The binder covered a patch of nitrogen regulatory protein P-II 1 made mostly of loops, with a helix along one edge. Lysines and arginines were plentiful there, interspersed with hydrophobic side chains and exposed backbone.

The target sequence: MKKIDAIIKPFKLDDVREALAEVGITGMTVTEVKGFGRQKGHTELYRGAEYMVDFLPKVKIEIVVPDDIVDTCVDTIIRTAQTGKIGDGKIFVFDVARVIRIRTGEEDDAAI

The starting binder, an antibody Fv: VH: QVQLVQSGAEVKKPGASVKVSCKASGYTFTDYYMNWMRQAPGQGLEWMGWIDSRRGFTTYADKFQGRVTFTLDTSISTAYMELSRLRSDDTAVYYCARTDMLDTDPIGAFDIWGQGTLVTVSS VL: DVVMTQSPLSLPVTLGQPASISCRSSQSLSDSGEVIELHWYLQKPGQSPQLLIYLVSNRFSGVPDRFSGSGSGTDFTLKISRVEAEDVGVYYCMQGLGDTDTFGQGTKLEIK

Modelled complex:
């Protein structure tokens, strides 16, 4: 079991959701977040402009998947979310010890 | 030295396909996206799309979607652009150019260009 | 797609005099708060394009300091403080908002 967190540009959300559905991912959690990254390295900032550049709207997608489809999901997210521009985001892959569906008590692969 | 060397000029008939190669040297091929542009005679530059040299994922400009295919051979550090169903208005010089994937300067820009490949489409 | 409009399209300049090239985008390139992906290229007669300025105002390695870039929002400018014979060619701006790149039409600089 792996949890995949993908932080992506907001305008890519619908495309990524659709592409993940095509590879069998039907459940996901989406959070609106703000990100800060390497954009600062190329900007000379005045006080007002600094805070507008520091944090930018992003979307975090969270999915939990069986080990054997992790690479497929990662490749799907990259293919769909990447623009080749600064701020494309990052994917984090985590080990998940247990998954438990609240309604039924189903565990692990059965819960996803 | 860092360079992109493209295949030679081609003459094609309408309806044919052309495949242009772009061989990279002097740098780690999988650290850069490969972009393709074209320039019709006497006209400006037009972006055709790019390929992720690490995973082979592609983005095509809408105008070329369905007619253009980008591919790679990473064992020889070479990118390819194939344009099908050629028309006379596809006559142009075709360029490859790289963009950094590692967020190093010059970020987002095309710092190295191939020499160009003239493709002539004539009946 | 974002449309980039350059002016002038033809720029005859006396040797040693300043030159200024304008580039306007159909949408703001700075509204996202991300780094402004606006670049300038020179295509000398019979040559491939070469990078001059990246991210609005940064000179590429080896580019003389008589070249400078500025702008924000929809309006961008390339300036040459003193035109030299080697500056002859066609100048292009390029934007990278979203997942597409768009060039301006080009400005042909020539010595009169």
């Amino acid at each position: 079991m792996k949890k995949i967190d993908a932080i992506i540009k907001p305008f890519k959300l619908d495309d990524v959701r659709e592409a993940l559905a095509e590879v069998g991912i039907t459940g996901m959690t989406v959070t609106e977040v703000k990100g800060f990254g390497r954009q600062k390295g190329h900007t000379e900032l005045y006080r007002g402009a600094e805070y507008m550049v520091d944090f930018l709207p992003k979307v975090k997608i969270e999915i939990v998947v069986p080990d054997d489809i992790v690479d497929t999901c990662v490749d799907t997210i990259i293919r769909t979310a990447q623009t080749g521009k600064i701020g494309d985001g990052k994917i984090f892959v985590f080990d998940v010890a247990r998954v438990i569906r609240i309604r039924t008590g189903e565990e692990d692969d059965a819960a996803i | 030295q860092v360079q992109l060397v493209q295949s030679g000029a081609e003459v094609k008939k309408p309806g044919a396909s052309v495949k242009v190669s772009c061989k990279a040297s002097g740098y780690t091929f999988t650290d850069y996206y490969m972009n393709w542009m074209r320039q019709a005679p006497g006209q400006g530059l037009e972006w055709m799309g790019w390929i992720d040299s690490r995973r082979g994922f592609t983005t095509y400009a809408d105008k070329f979607q369905g007619r253009v295919t980008f591919t790679l051979d990473t064992s020889i550090s070479t990118a390819y652009m194939e344009l099908s169903r050629l028309r006379s208005d596809d006559t142009a010089v075709y360029y490859c150019a790289r963009t950094d994937m590692l967020d190093t300067d010059p970020i987002g820009a095309f710092d190295i260009w191939g020499q160009g490949t003239l493709v002539t489409v004539s009946s | 797609d974002v449309v980039m409009t350059q002016s002038p399209l033809s720029l005859p300049v006396t040797l040693g005099q300043p030159a200024s090239i304008s580039c306007r985008s159909s949408q703001s390139l700075s509204d996202s708060g991300e780094v402004i992906e606006l670049h300038w290229y020179l295509q000398k007669p019979g040559q491939s394009p070469q990078l001059l300025i990246y991210l609005v105002s940064n000179r590429f390695s080896g580019v003389p300091d008589r070249f400078s870039g500025s702008g924000s929002g929809t309006d961008f400018t390339l300036k040459i403080s003193r035109v030299e014979a080697e500056d002859v060619g066609v100048y292009y701006c390029m934007q990278g908002l979203g997942d597409t790149d768009t060039f301006g039409q080009g400005t042909k600089l020539e010595i009169k």

Every structure and outcome here was computed, and nothing was measured. Binder residues carry H: for the heavy chain or L: for the light chain, numbered sequentially along each, while target residues have no prefix.

At the start, CDR-H2 lay against the helix and the loop after it. H:R55 paired with D75, H:F57 rested on D75, I78 and R79, and H:W50 covered Q82 and T83. The light chain met the lysines with acids: L:E34 formed salt bridges with K9 and K58, L:D99 with K12, and L:D101 with K85.

The first candidate carried L:G33D and ranked higher than the starting design. This CDR-L1 glycine had only grazed L56, whereas the aspartate settled against P57. Elsewhere, H:W50 and H:D105 gained hydrogen bonds to the backbones of T83 and R38, respectively, and L:E34 let go of K58. The benefit may have come from the added packing or from those wider adjustments. This design became the current lead.

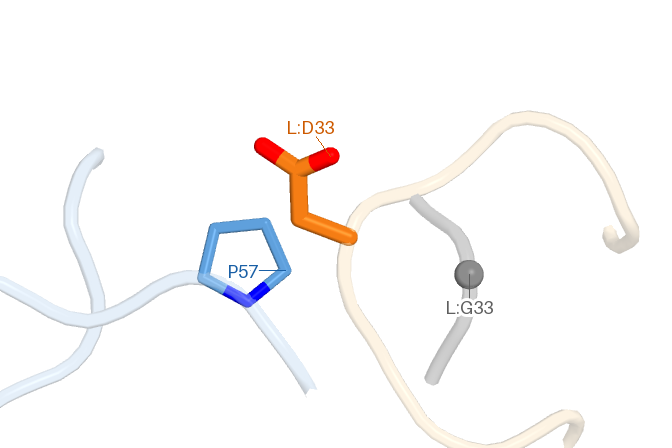
L:G33D beside P57, with the old binder laid onto the new pose, the old side chain in gray, the new one in orange and the target in blue. The close-ups each come from a single predicted structure, whose polar contacts are dashed; the discussion ignores those that don't recur across predictions.

Combining H:L102Y with L:E34D reduced predicted binding. Neither leucine nor tyrosine at H:102, in CDR-H3, made lasting contact with the target. In CDR-L1, the shorter acid gave up its packing and salt bridge with K9 and paired with K58 instead. CDR-H3 also lost the links from H:D103 to K90, H:D105 to R38 and H:P106 to I86. Either mutation could have been responsible, and neither was kept.

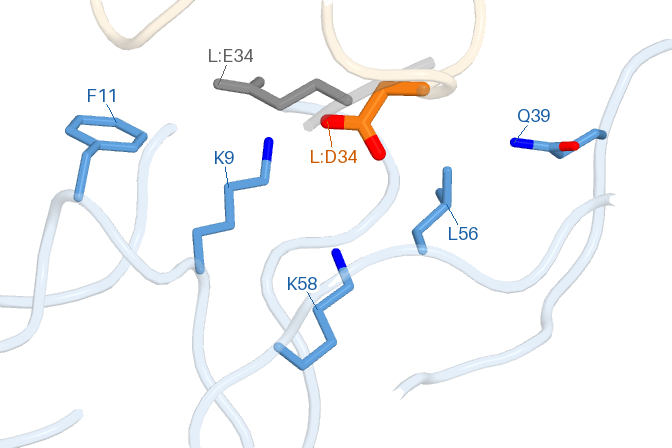
L:E34D among the target's K9, F11, Q39, L56 and K58.

H:Y33F and L:L29S together left the ranking about where it was, so the current lead stayed. Phenylalanine in CDR-H1 lay against G84 just as tyrosine had, suggesting that this contact did not need the hydroxyl. L:29, in CDR-L1, had no steady partner on the target before or after.

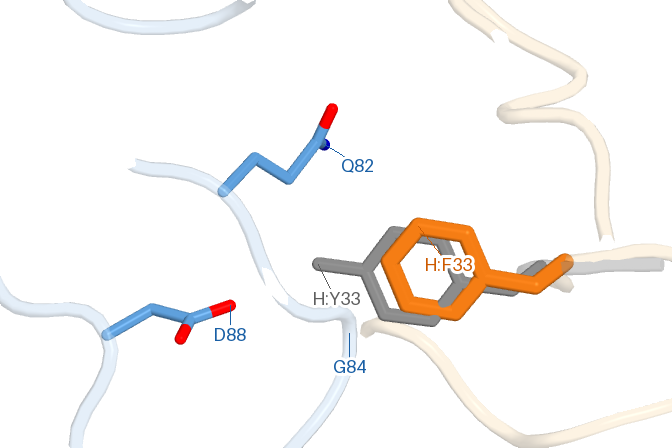
H:Y33F with Q82, G84 and D88 of the target.

The CDR-H2 mutation H:W50Q came out behind in the prediction and was dropped. Glutamine preserved the hydrogen bond to the T83 backbone but lost the tryptophan's broad contact with Q82, T83 and G84, and the binder shifted. A flexible polar side chain may have suited this spot poorly, even with the hydrogen bond intact.

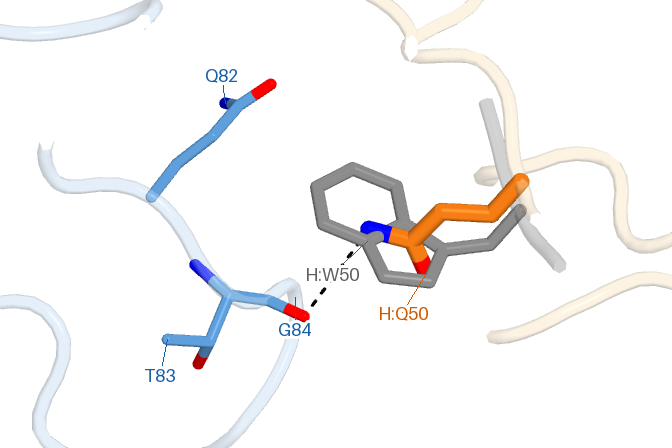
H:W50Q next to the target's Q82, T83 and G84.

Tried alone, H:L102Y ranked lower than the current lead. Again neither side chain held on to the target, and again the neighboring CDR-H3 contacts with K90, R38 and I86 were disrupted or rearranged. The bulkier ring may have acted indirectly, by altering the loop's shape. This mutation could account for the earlier setback with L:E34D, leaving the effect of the shorter acid uncertain.

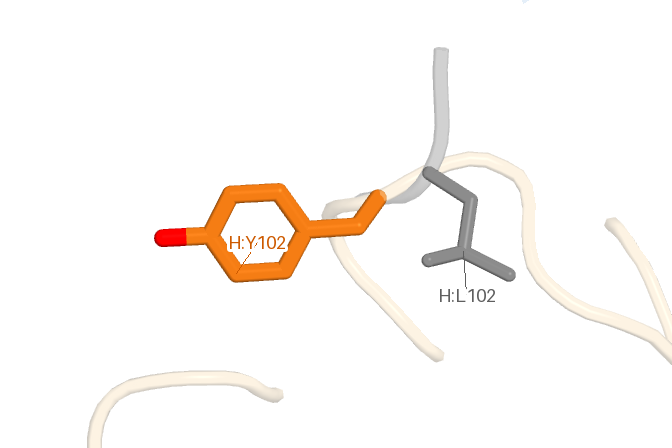
H:L102Y, with no target residue near enough to be drawn.

L:L97I, in CDR-L3, was predicted to destabilize the complex and was not carried forward. Leucine and isoleucine both merely brushed K85, so the local contacts did not explain the result. Farther away, L:E34 lost its hold on K9, and H:D105 its backbone bond to R38.

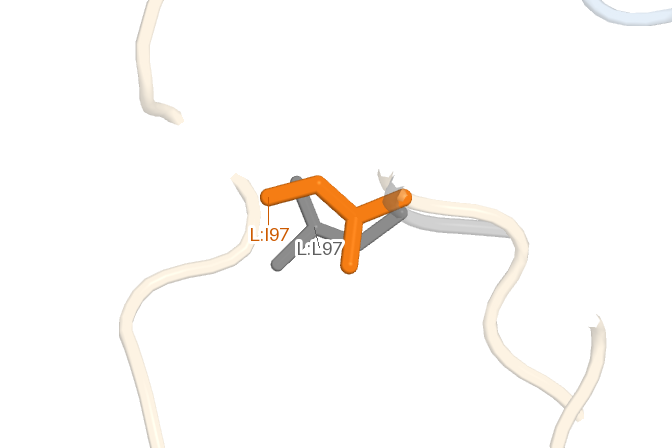
L:L97I in close-up, without any target residue in drawing range.

A candidate pairing H:Y33F with H:L102Y was less likely to bind, by the model. The phenylalanine still met G84, and the new tyrosine still found no stable partner. The binder moved, however, losing the H:W50 hydrogen bond to T83, the packing of H:D52 on Q82 and the H:D103 salt bridge to K90. The outcome was consistent with that of H:L102Y alone, and the current lead held.

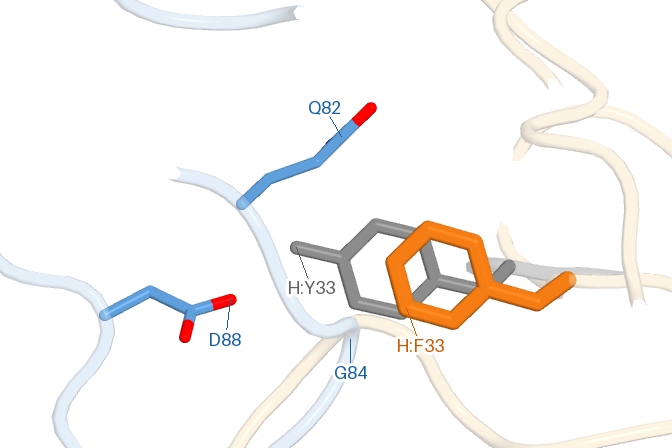
The H:Y33F site, shown with the target's Q82, G84 and D88.

With H:P106E in CDR-H3 and L:G96E in CDR-L3, the design ranked far lower and was discarded. The proline had rested on I86, and the glycine's backbone had hydrogen-bonded to K85. The mutant could not be placed reliably on the target, so its contacts were unknown. Proline restricts a backbone and glycine permits unusual turns, so replacing them may have distorted the loops, however attractive extra acids looked for a basic surface. Their separate effects remained unresolved.

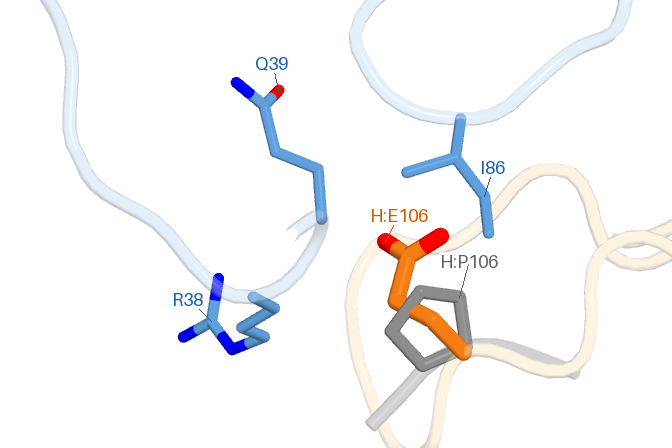
H:P106E with target residues R38, Q39 and I86.

Predicted binding was essentially unchanged by L:Y54T and L:D99S, and neither was retained. The framework tyrosine had only skimmed K40, and threonine made no steady contact. In CDR-L3, serine replaced the salt bridge to K12 with a hydrogen bond, while a shift in pose brought H:P106 against G84 and K85. A neutral polar partner may have been enough for K12, although the other changes could have masked a cost.

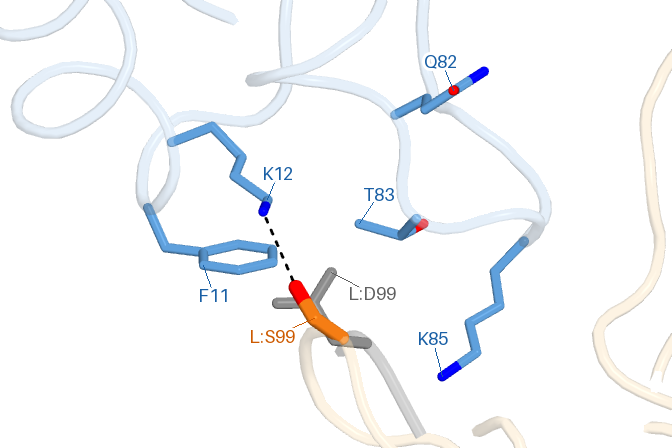
L:D99S amid the target's F11, K12, Q82, T83 and K85.

Next came the reversion L:D33G together with L:D101N, and the pair came out ahead in the prediction. Restoring glycine gave up the packing on P57, while asparagine in CDR-L3 exchanged the K85 salt bridge for a glancing contact. The binder resettled, with H:L102 reaching Y51 and H:P106 lying against G84 and K85.

This candidate became the current lead. It differed from the start only by L:D101N, which pointed to that mutation as the useful one. Burying a carboxylate carries a cost in lost hydration that a salt bridge does not always repay, and that might have favored the neutral amide here.

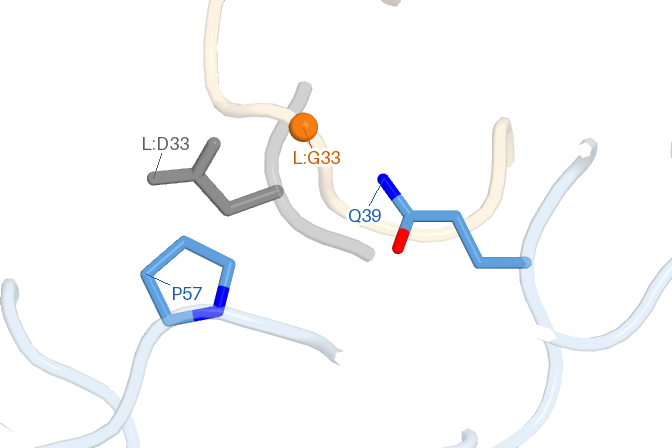
L:D33G near Q39 and P57 of the target.

On this new background, H:L102V ranked about the same and was left aside. Leucine now lay against R38, Y46 and Y51, whereas the smaller valine only grazed R47. Losing that packing made little difference, suggesting that it contributed little to predicted binding.

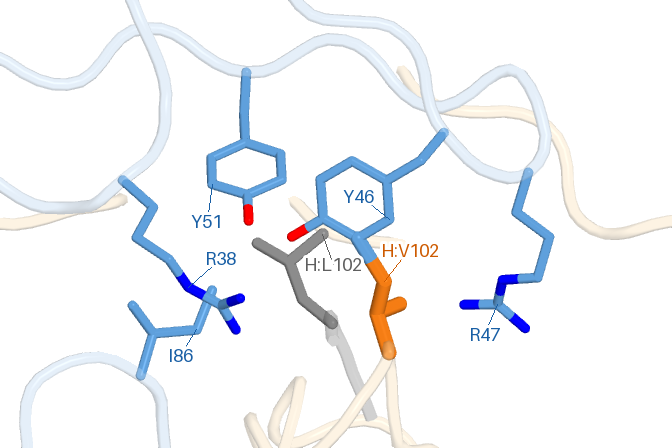
H:L102V with the target's R38, Y46, R47, Y51 and I86.

Introducing H:G108A with L:L29S improved predicted binding, and both passed into the current lead. The CDR-H3 glycine had hardly reached G84 and K85, but alanine put a methyl group against I86. As the pose adjusted, H:P106 and L:E37 also closed on I86, while L:S29 remained without a steady contact. Tighter packing around this hydrophobic target residue was a plausible explanation, though neither mutation was tested alone.

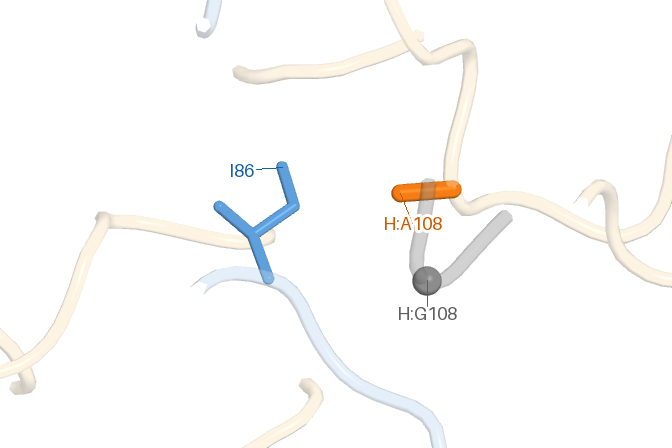
H:G108A beside the target's I86, with the old binder laid onto the new pose.

L:G33D was then tried again and made no clear difference to the ranking. Aspartate rested on P57 as before, where glycine had lightly touched L56 and P57, but this time no other contacts changed. Its earlier benefit apparently depended on the surrounding design, and the current lead kept its glycine.

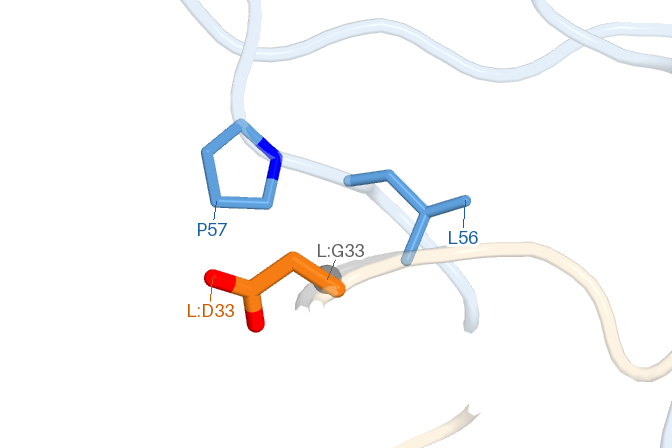
L:G33D alongside L56 and P57 of the target.

H:W50A with L:S57Q came out roughly level in the prediction and was not adopted. Alanine lost the tryptophan's packing on Q82, T83 and G84, along with its hydrogen bond, and the new CDR-L2 glutamine only just reached T43. The contacts did not explain why alanine was tolerated at H:50 when glutamine had ranked lower. The residue's polarity, the changed background or the accompanying mutation could each have mattered.

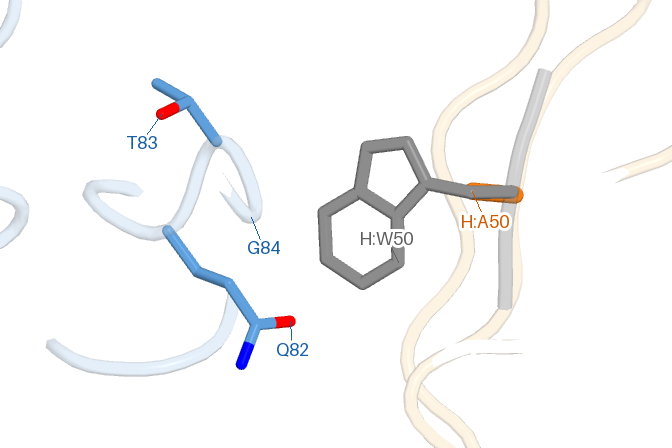
H:W50A with the target's Q82, T83 and G84.

The best design overall carried H:G108A, L:L29S and L:D101N. It ranked far higher than the start, and its interface was predicted with moderate confidence.

Its sequence: VH: QVQLVQSGAEVKKPGASVKVSCKASGYTFTDYYMNWMRQAPGQGLEWMGWIDSRRGFTTYADKFQGRVTFTLDTSISTAYMELSRLRSDDTAVYYCARTDMLDTDPIAAFDIWGQGTLVTVSS VL: DVVMTQSPLSLPVTLGQPASISCRSSQSSSDSGEVIELHWYLQKPGQSPQLLIYLVSNRFSGVPDRFSGSGSGTDFTLKISRVEAEDVGVYYCMQGLGDTNTFGQGTKLEIK

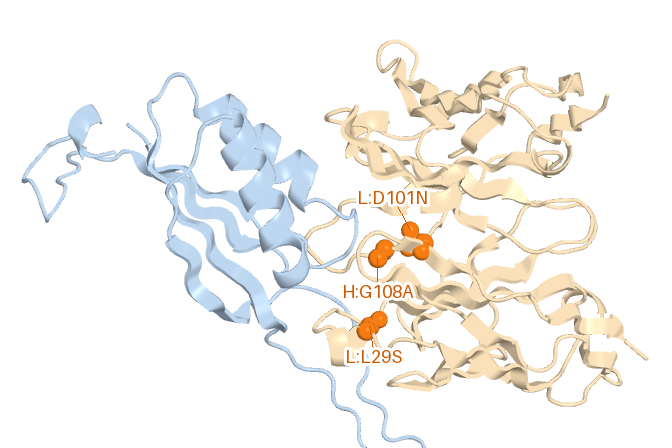
The whole final complex, with the target in pale blue, the binder in pale orange and the side chains that differ from the start as orange spheres.

The predictions favored a binder that packed closely around I86, using compact nonpolar side chains at H:P106, H:A108 and L:V35, supported by L:L55 and L:E37. Neighboring K85 was met by backbone hydrogen bonds from L:G98 and L:T100, with a neutral amide preferred to an acid at L:101. L:E34 and L:D99 paired with K9 and K12, although serine appeared tolerable at L:99. Along the helix, the charged H:R55 and aromatic H:F57 held their contacts in the best design but were never varied. Either tyrosine or phenylalanine at H:33 could cover G84, and the tryptophan at H:50 was not clearly essential.

The changes to avoid, at least in the backgrounds tried, were tyrosine at H:102, glutamine at H:50, isoleucine at L:97 and, most strongly, glutamates at H:106 and L:96 together. Despite this surface's positive charge, the predictions favored snug packing and well-placed hydrogen bonds over simply adding acids.